Substitutions in a nanobody designed against an iron-containing alcohol dehydrogenase

The target was an iron-containing alcohol dehydrogenase from Desulfosarcina cetonica, and the sequence used may cover just one domain. All structures and outcomes here were computed, not measured.

Target sequence: MAFSNASLGLDHALAHSLGGKLDVAHGLIHPVLLPSVMRFNLPSCVEKMANIGEIIIGRRLSGAEATAREGIARLEAFFADFNISTRLRDIVSDCDVLPKICEMALHDTCLVTNPREADVDAMLDICKACW

Starting nanobody: QVQLQESGGGLVQAGGSLRLSCAASGSLSSFNGVGWYRQAPGKQRELVAHSFFGYIENYADSVKGRFTISRDNAKNTVYLQMNSLKPEDTAVYYCNAARPGFGSPTLSYWGQGTQVTVSS

Here is the predicted structure of the unmutated complex.
């Protein structure tokens, strides 16, 4: 099973920039970023996110947004059950590097596939949400 | 309930290769996480590799670049390709498959293990 790259372009863009700047494995970065990126994208792809949520939780709730949000929450819990950190502060020691990383991510080719347009401020808000 | 069965372990010389297989008794399509762990005598079980959603892969530092996790959905099987084996890789290797529970915590299933012994 794979998430569509079109749903995850921003996750890839941020993970590539963090990994390149901080020399941290992408497998450690994705569990931190993915839930917040999915929440950011949700308004632009509600039905796709609900499909993903349904796969994660095994059923549809009363609405697409509710299914999507529950799926994202269960994804966070799933990573936590494996003792994988979901906090950006655990892989970034100096938050002052984040604006530069977001500027690098703005120019990453993976970003063009993200269903919701994101500028540097939106990327910083995402980083703050998972700090 | 899913049962996992490891195979492919055995005795191999240092520098050699093995491929471990983990066959599931049911569909793995709903299992968002698959992994391999190992336990040497007198040591705690440690992560070797895991894969989430077919896209997020992590490896223990001691095996990075030498081991590769994969899965074949058509065969309901998870693999661990182990290259450039070292005596330090000697352990019982356990397969793990996991998914979020329905209204409950993560459901996680383990195999019984397969012995890998690497001779110097």
């Amino acid at each position: 099973m794979a998430f569509s790259n079109a749903s995850l372009g921003l996750d890839h863009a941020l993970a590539h920039s963090l990994g390149g700047k901080l020399d941290v494995a992408h497998g450690l970065i994705h569990p931190v970023l993915l839930p917040s990126v999915m929440r950011f994208n949700l308004p632009s792809c509600v039905e796709k996110m609900a499909n993903i949520g349904e796969i994660i939780i095994g059923r549809r709730l009363s609405g697409a947004e509710a299914t999507a949000r529950e799926g994202i929450a269960r994804l966070e819990a799933f990573f936590a059950d494996f003792n994988i950190s979901t906090r950006l502060r655990d892989i970034v020691s100096d938050c002052d590097v984040l604006p530069k990383i977001c500027e690098m991510a703005l120019h990453d080719t993976c970003l063009v596939t993200n269903p919701r347009e994101a500028d540097v401020d939106a990327m910083l808000d995402i980083c703050k949400a998972c700090w | 309930q899913v049962q996992l069965q490891e195979s492919g372990g055995g005795l191999v010389q240092a520098g050699g290769s093995l491929r471990l297989s983990c066959a599931a008794s049911g569909s793995l399509s709903s299992f968002n996480g698959v992994g391999w762990y190992r336990q040497a005598p007198g040591k705690q079980r440690e992560l070797v590799a895991h894969s989430f959603f077919g896209y997020i892969e992590n490896y223990a530092d001691s095996v990075k670049g030498r081991f590769t996790i994969s899965r074949d959905n058509a065969k309901n099987t998870v693999y661990l390709q182990m290259n450039s084996l070292k005596p330090e890789d000697t352990a019982v290797y356990y397969c793990n498959a996991a998914r979020p529970g329905f209204g409950s915590p993560t459901l996680s299933y383990w195999g019984q293990g397969t012995q890998v012994t690497v001779s110097s």

Numbering is sequential along each chain rather than by an antibody scheme. Residues belong to the nanobody unless labelled as the target's.

The starting design rested its CDR2 loop on a largely hydrophobic, helical surface. Phe52 and Phe53 met target Phe78 and Phe79, while Tyr55 and Ile56 lay against target His30. Asn32 in CDR1 also touched target Phe78, as did Ala98, Pro100 and Thr106 in CDR3. Each new design was built on and compared with the best so far, called the reference.

1. The first design changed Phe53 to Trp, Tyr55 to Asn and Arg99 to Met. Phe53 had lain among target Met1, Phe3, Leu75, Phe78 and Phe79, and Tyr55 against target Phe3, Leu8, His12 and His30. Arg99 in CDR3 had only grazed target Phe78. Predicted binding was severely impaired, and no reliable pose emerged. Trp may have been too bulky, or Asn too small and polar to replace a ring.

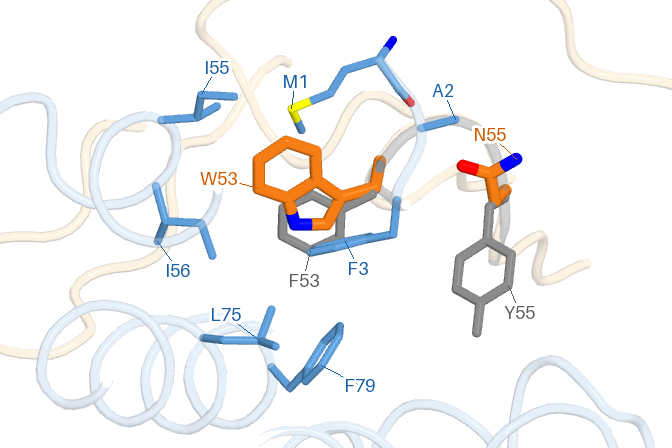
Phe53 to Trp and Tyr55 to Asn, overlaid on the reference pose, with old side chains gray, new ones orange and target residues, including Phe3, Leu75 and Phe79, blue. Dashes in these pictures mark polar contacts in a single prediction; the text goes by what most predictions agree on, which may be fewer bonds.

2. Within CDR2, this design changed Gly54 to Met and Ile56 to Asn. Gly54 had brushed target Met1, while Ile56 had pressed against target Gly27, His30, Pro31 and Phe79. The model suggested that the pair left affinity far lower than before, and it could not place the nanobody confidently. A polar amide probably suited this nonpolar patch poorly, though Met could also have crowded the loop.

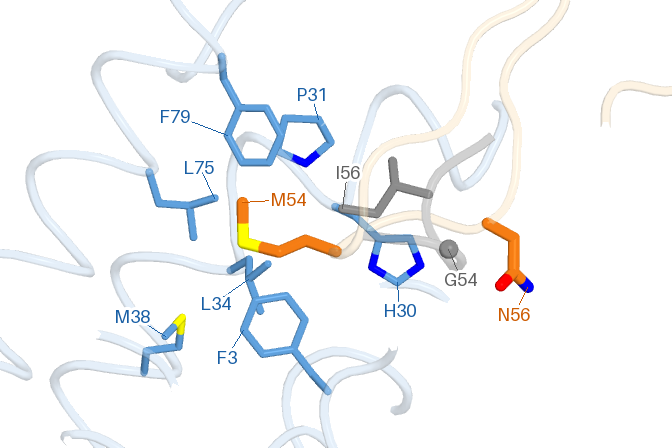
Ile56 to Asn and Gly54 to Met, overlaid on the reference pose, with target His30, Pro31 and Phe79.

3. Next came Asn58 to Ile in CDR2 and Leu107 to Val in CDR3. Asn58 had hydrogen-bonded to the backbone of target Gly27 and Leu28, whereas Leu107 had no lasting contact. These substitutions pushed predicted binding sharply upward, and both were carried into the new reference. Ile58 lay against target Gly27 and Ile84. Tyr55 gained a hydrogen bond to target His12 and contact with target Leu34, while Phe53 lost target Phe79. Hydrophobic packing at position 58 plausibly outweighed the lost hydrogen bonds, but Val107 may have contributed indirectly.

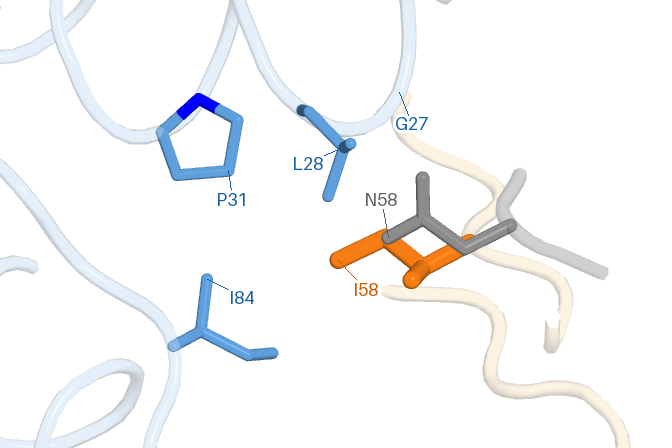
Asn58 to Ile, with target Gly27, Leu28, Pro31 and Ile84.

4. This design changed Phe53 to Leu and Pro100 to Ala. Both old residues had touched target Ile56 and Phe78, with Phe53 also reaching target Phe3 and Leu75, and Pro100 target Arg74. The variant was predicted to bind less strongly. Leu53 kept only target Phe3 and Leu75, while Ala100 kept target Phe78 and hydrogen-bonded through its backbone to target Arg74. New hydrogen bonds here and elsewhere apparently did not repay the lost packing.

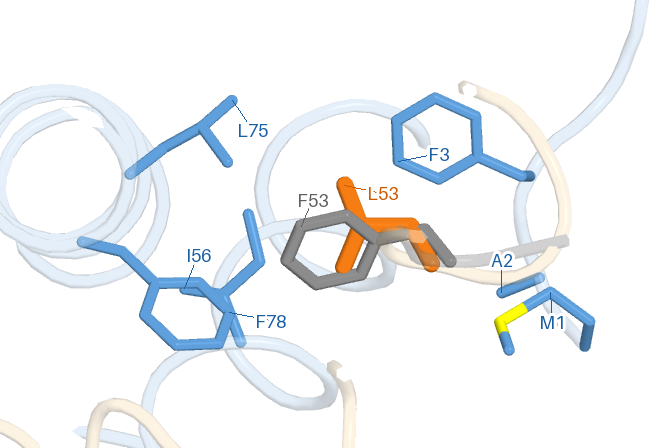
Phe53 to Leu, with target Phe3, Ile56, Leu75 and Phe78.

5. In CDR3, the substitutions were Pro100 to Ala, Phe102 to Met and Thr106 to Ile. Pro100 had touched target Ile56, Arg74 and Phe78, and Phe102 had covered target Ile57, Arg59, Leu61 and Glu70. Thr106 had hydrogen-bonded to target Asp81. In the prediction, the combination seemed to hurt binding badly, leaving no dependable pose. Losing the threonine hydroxyl was one possible cause.

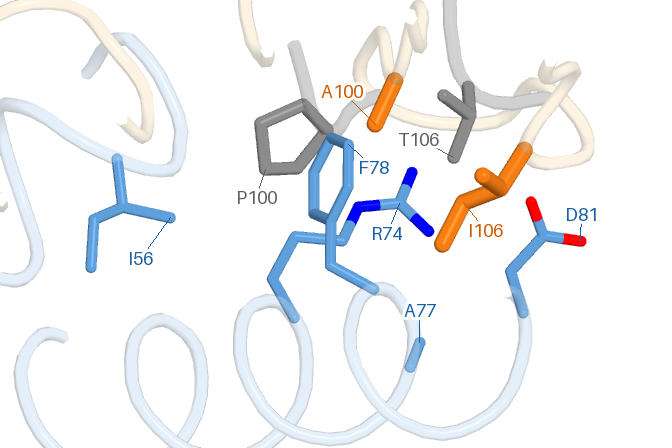
Thr106 to Ile and Pro100 to Ala, with target Arg74, Phe78 and Asp81.

6. Another design paired Ser104 to Gly with Thr106 to Ile. Ser104 in CDR3 had skimmed target Arg74, and Thr106 had engaged target Phe78 and Asp81. Modelled binding was greatly impaired, and the nanobody's placement was uncertain. The substitution shared with design 5 cast suspicion on Ile106, although glycine might also have loosened the loop.

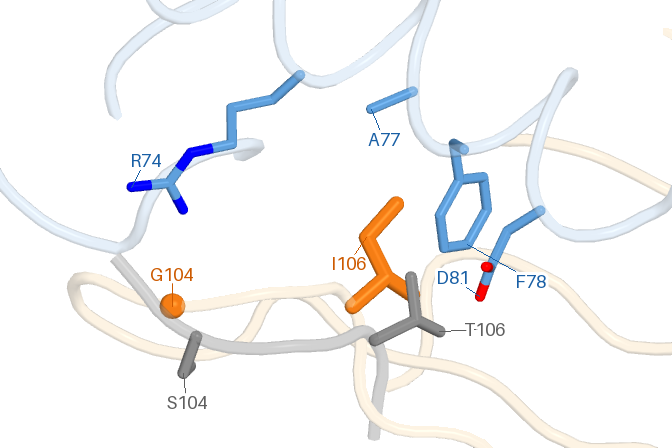
Thr106 to Ile and Ser104 to Gly, with target Arg74, Phe78 and Asp81.

7. This design combined Pro100 to Ala with Gly101 to Pro. Pro100 had rested on target Ile56, Arg74 and Phe78, and the Gly101 backbone had hydrogen-bonded to target Arg74. The model suggested much lower affinity than the reference's. Ala100 retained only target Phe78, while Pro101 preserved the hydrogen bond. Such modest contact changes did not readily explain so large a drop.

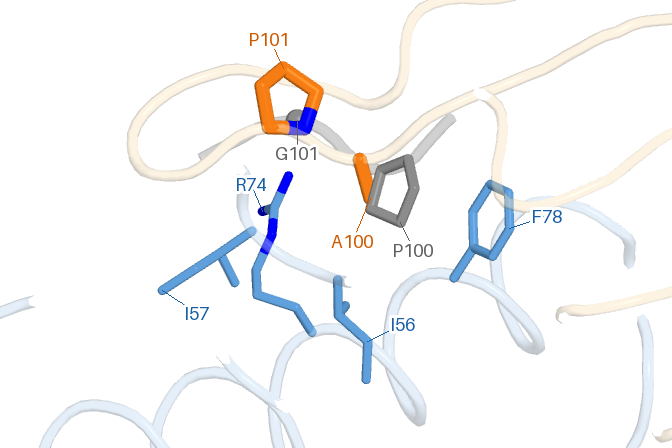
Pro100 to Ala and Gly101 to Pro, with target Ile56, Ile57, Arg74 and Phe78.

8. The next substitutions were His50 to Arg, Phe52 to Val and Gly101 to Asp. His50 in CDR2 had touched target Phe82, Phe52 had sat among target Phe78, Phe79, Phe82 and Ile84, and Gly101 had bonded to target Arg74. Together they drove computed binding steeply downward, with no trustworthy pose. Adding a charge beside this aromatic cluster while shrinking a side chain within it was a plausible cause.

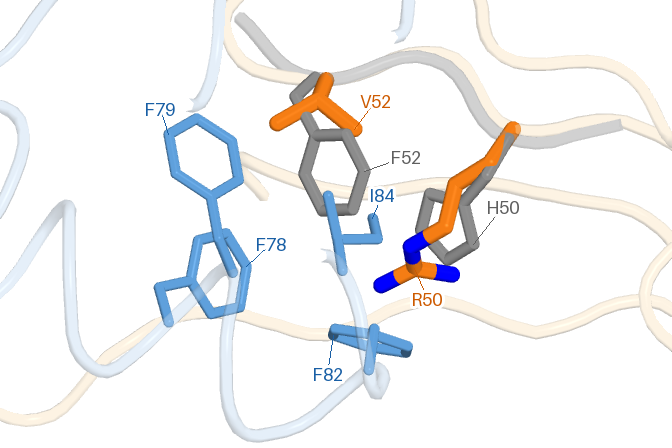
Phe52 to Val and His50 to Arg, overlaid on the reference pose, with target Phe78, Phe79, Phe82 and Ile84.

9. This design changed Asn96 to Ala and Thr106 to Leu, both in CDR3. Asn96 had made glancing contact with target Phe82, while Thr106 had met target Phe78 and Asp81. The variant was expected to bind far less strongly, and its pose remained unresolved. Like Ile, Leu has no side-chain hydrogen bond to offer target Asp81, which may have mattered, though Ala96 could share the blame.

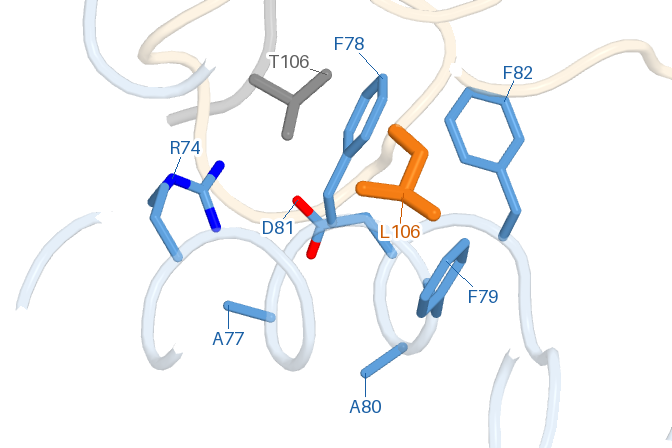
Thr106 to Leu, overlaid on the reference pose, with target Phe78, Asp81 and Phe82.

10. Next came Phe53 to Leu, Tyr55 to Phe and Gly101 to Pro. Phe53 had touched target Phe3, Ile56, Leu75 and Phe78. Tyr55 had hydrogen-bonded to target Asp11 and His12, and Gly101 to target Arg74. The set seemed neutral for predicted binding, so the reference stayed. Leu53 lost target Ile56 and Phe78, Phe55 kept its packing without the hydrogen bonds, and Pro101 made only faint contact. New hydrogen bonds from Asn32, Phe102 and Ser104, to target Ile55, Ile57 and Arg74 respectively, may have offset the losses.

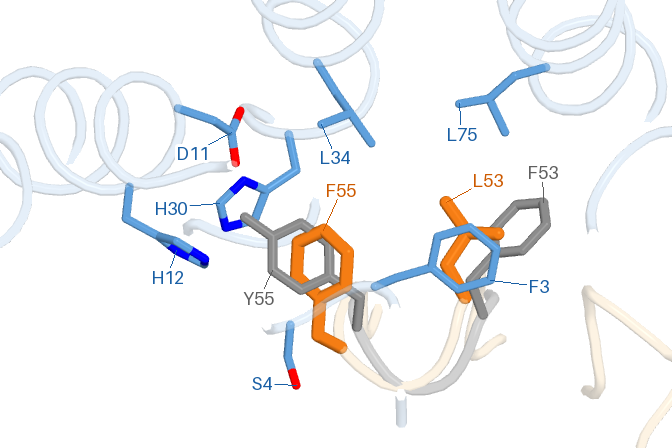
Tyr55 to Phe and Phe53 to Leu, with target Phe3, Asp11, His12, His30 and Leu75.

11. This design changed Asn32 to Leu, Tyr55 to Phe and Pro100 to Ala. Asn32 had touched only target Phe78, Tyr55 had bonded to target Asp11 and His12, and Pro100 had met target Ile56, Arg74 and Phe78. Predicted binding was improved, and the design became the reference. Leu32 reached target Ile55, Ile56 and Phe78. Phe55 lay against target Phe3, His12 and His30, and Ala100 against target Arg74 and Phe78. Backbone hydrogen bonds joined Phe102 to target Ile57 and Ser104 to target Arg74. Leu32 plausibly covered hydrophobic surface that Ala100 had vacated, although no design isolated its effect.

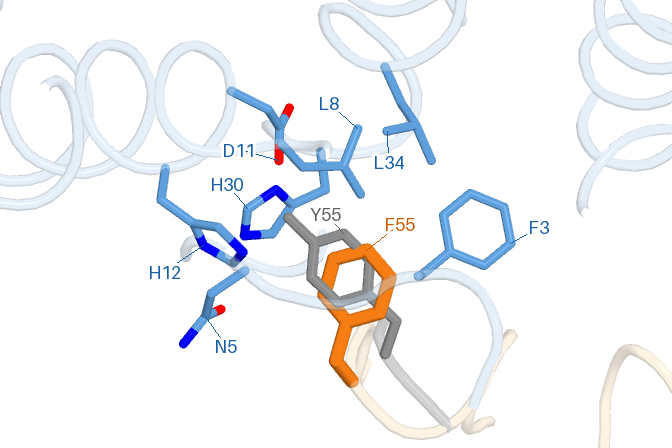
Tyr55 to Phe, with target Phe3, Asp11, His12 and His30.

12. The substitutions here were Phe52 to Ile, Gly101 to Pro and Pro105 to Gly. Phe52 had contacted target Phe78, Phe79, Phe82 and Ile84. Gly101 had hydrogen-bonded to target Arg74, which Pro105 in CDR3 only brushed. The model suggested higher affinity than before, and all three entered the reference. Ile52 kept target Phe78 and Phe79, while Pro101 and Gly105 made little contact. Leu32 gained target Leu75, Phe55 lost target Phe3, and Phe53 exchanged target Phe78 and Phe79 for target Leu34 and Met38. The benefit may have come from CDR2 settling differently, or from moving a proline within CDR3.

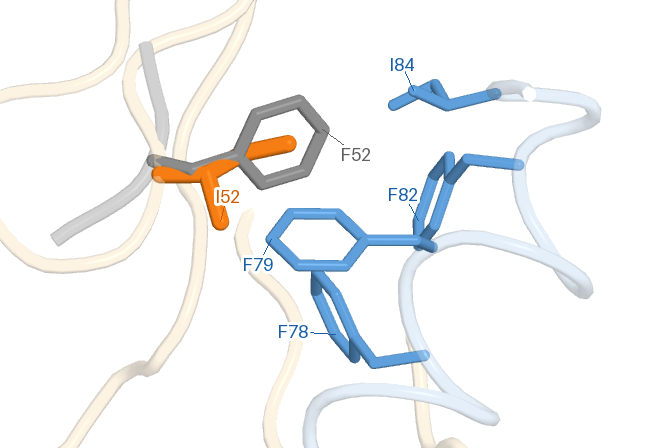
Phe52 to Ile, with target Phe78, Phe79, Phe82 and Ile84.

13. This design changed Phe53 to Leu, Phe102 to Met and Thr106 to Ile. Phe53 had nestled among target Phe3, Leu34, Met38, Ile52 and Leu75, Phe102 had covered the patch around target Ile57, and Thr106 had hydrogen-bonded to target Arg74 and Asp81. The changes pushed predicted binding downward. Met102 kept the old contacts, but Leu53 lost target Leu34, Met38 and Ile52 while gaining target Met1, and Ile106 made no hydrogen bonds. Positions 53 and 106 were therefore the likelier causes.

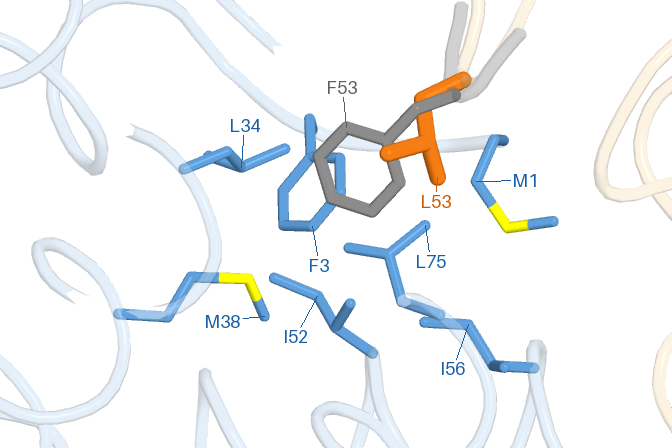
Phe53 to Leu, with target Phe3, Leu34, Met38, Ile52 and Leu75.

14. Next were Phe55 to Leu, Gly105 to Thr and Thr106 to Trp. Phe55 had touched target Leu8, His12 and His30, Gly105 had grazed target Arg74, and Thr106 had engaged target Arg74, Phe78, Asp81 and Phe82. The variant was predicted to bind much less strongly. Leu55 met only target His30 and Leu34, and Thr105 stayed peripheral. Trp106 still hydrogen-bonded to target Asp81 but lost target Arg74 and Phe82. This suggested that a ring at 55, a compact residue at 106, or both, mattered.

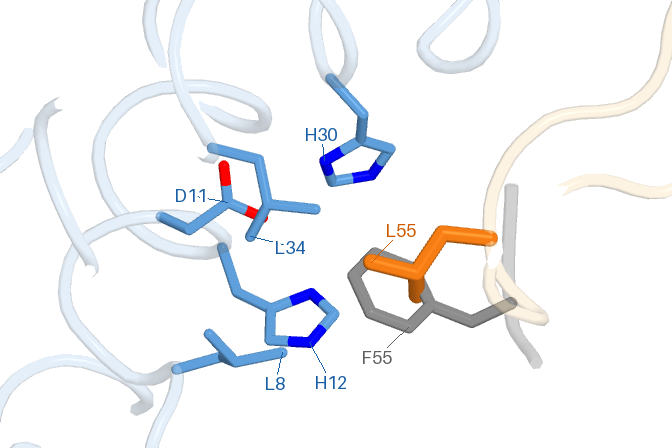
Phe55 to Leu, with target Leu8, His12, His30 and Leu34.

15. This design changed Leu32 to Pro, Gly33 to Ser and Ile52 to Leu. Leu32 had spanned target Phe3, Ile56, Leu75 and Phe78, its CDR1 neighbor Gly33 had skimmed target Phe78, and Ile52 had met target Phe78 and Phe79. The combination seemed to hurt modelled binding severely. Ser33 and Leu52 kept their predecessors' contacts, but Pro32 held none consistently, and Phe53 lost target Leu34, Met38 and Ile52. The missing packing at positions 32 and 53 was the likeliest explanation.

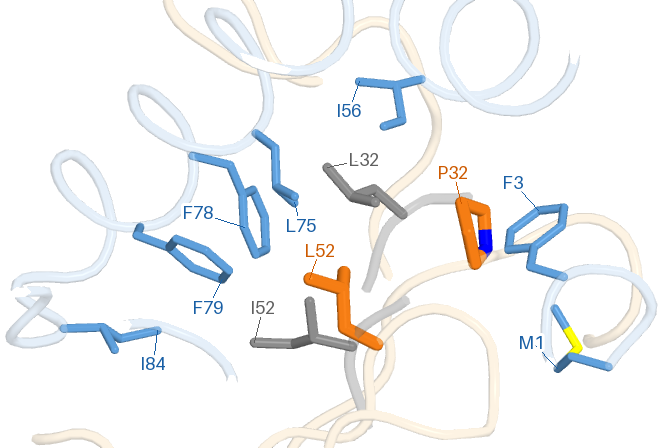
Leu32 to Pro and Ile52 to Leu, with target Phe3, Ile56, Leu75, Phe78 and Phe79.

16. In CDR3, this design changed Arg99 to Met, Pro101 to Trp and Phe102 to Ile. Arg99 and Pro101 had touched the target lightly, while Phe102 had covered target Ile57, Arg59, Leu61 and Glu70. Predicted binding was strongly impaired. Met99 had no persistent contact, and Ile102 only grazed target Ile57, losing the backbone hydrogen bond there. Trp101 lay against target Arg74 and Ala77 and bonded to the backbone of target Ile56 and Arg74. Its bulk may have displaced the loop, or branched Ile may have fitted position 102 poorly.

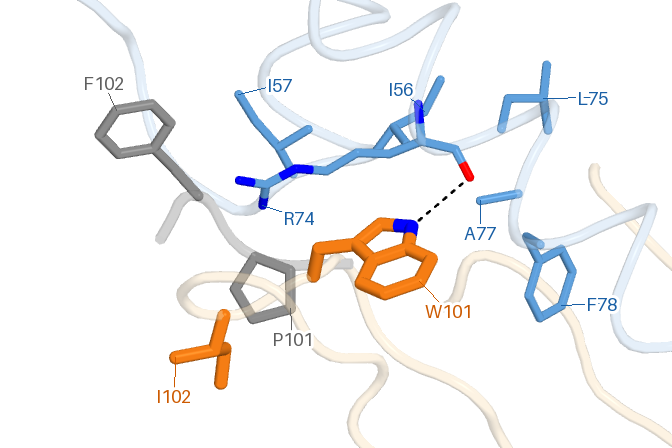
Phe102 to Ile and Pro101 to Trp, with the reference overlaid on the new pose beside target Ile56, Ile57, Arg74 and Ala77.

Design 12 was the best overall, with a confidently modelled interface and far better predicted binding than the start. It carried Asn32 to Leu, Phe52 to Ile, Tyr55 to Phe, Asn58 to Ile, Pro100 to Ala, Gly101 to Pro, Pro105 to Gly and Leu107 to Val.

Final nanobody: QVQLQESGGGLVQAGGSLRLSCAASGSLSSFLGVGWYRQAPGKQRELVAHSIFGFIEIYADSVKGRFTISRDNAKNTVYLQMNSLKPEDTAVYYCNAARAPFGSGTVSYWGQGTQVTVSS

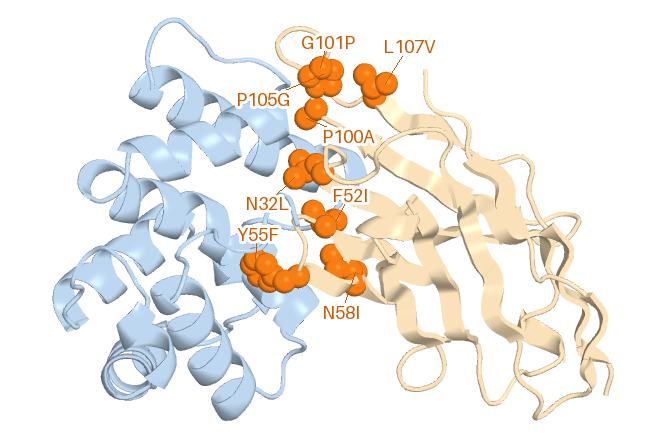
The final complex, with the target pale blue, the nanobody pale orange and side chains that differ from the start as orange spheres.

The predictions favored broad hydrophobic coverage of this target. Leu32, Ile52 and Ala98 gathered around target Phe78, while Ile56 and Ile58 covered the surface near target Gly27. Aromatic rings were preferred at position 53, where Phe reached target Leu34 and Met38, and at 55, beside target His12 and His30, where the tyrosine hydroxyl appeared dispensable. In CDR3, the favored arrangement put Phe102 along target Ile57 and the small, polar Thr106 against target Arg74 and Asp81.

The predictions disfavored designs with Pro at 32, Trp at 53, Asn at 55 or 56, Arg at 50 alongside Val at 52, Trp at 101 alongside Ile at 102, or a larger hydrophobic residue at 106. Because substitutions came in groups, these preferences remain inferences, and context mattered: Ala100 with Pro101 fared very poorly in design 7, yet both belonged to the best design.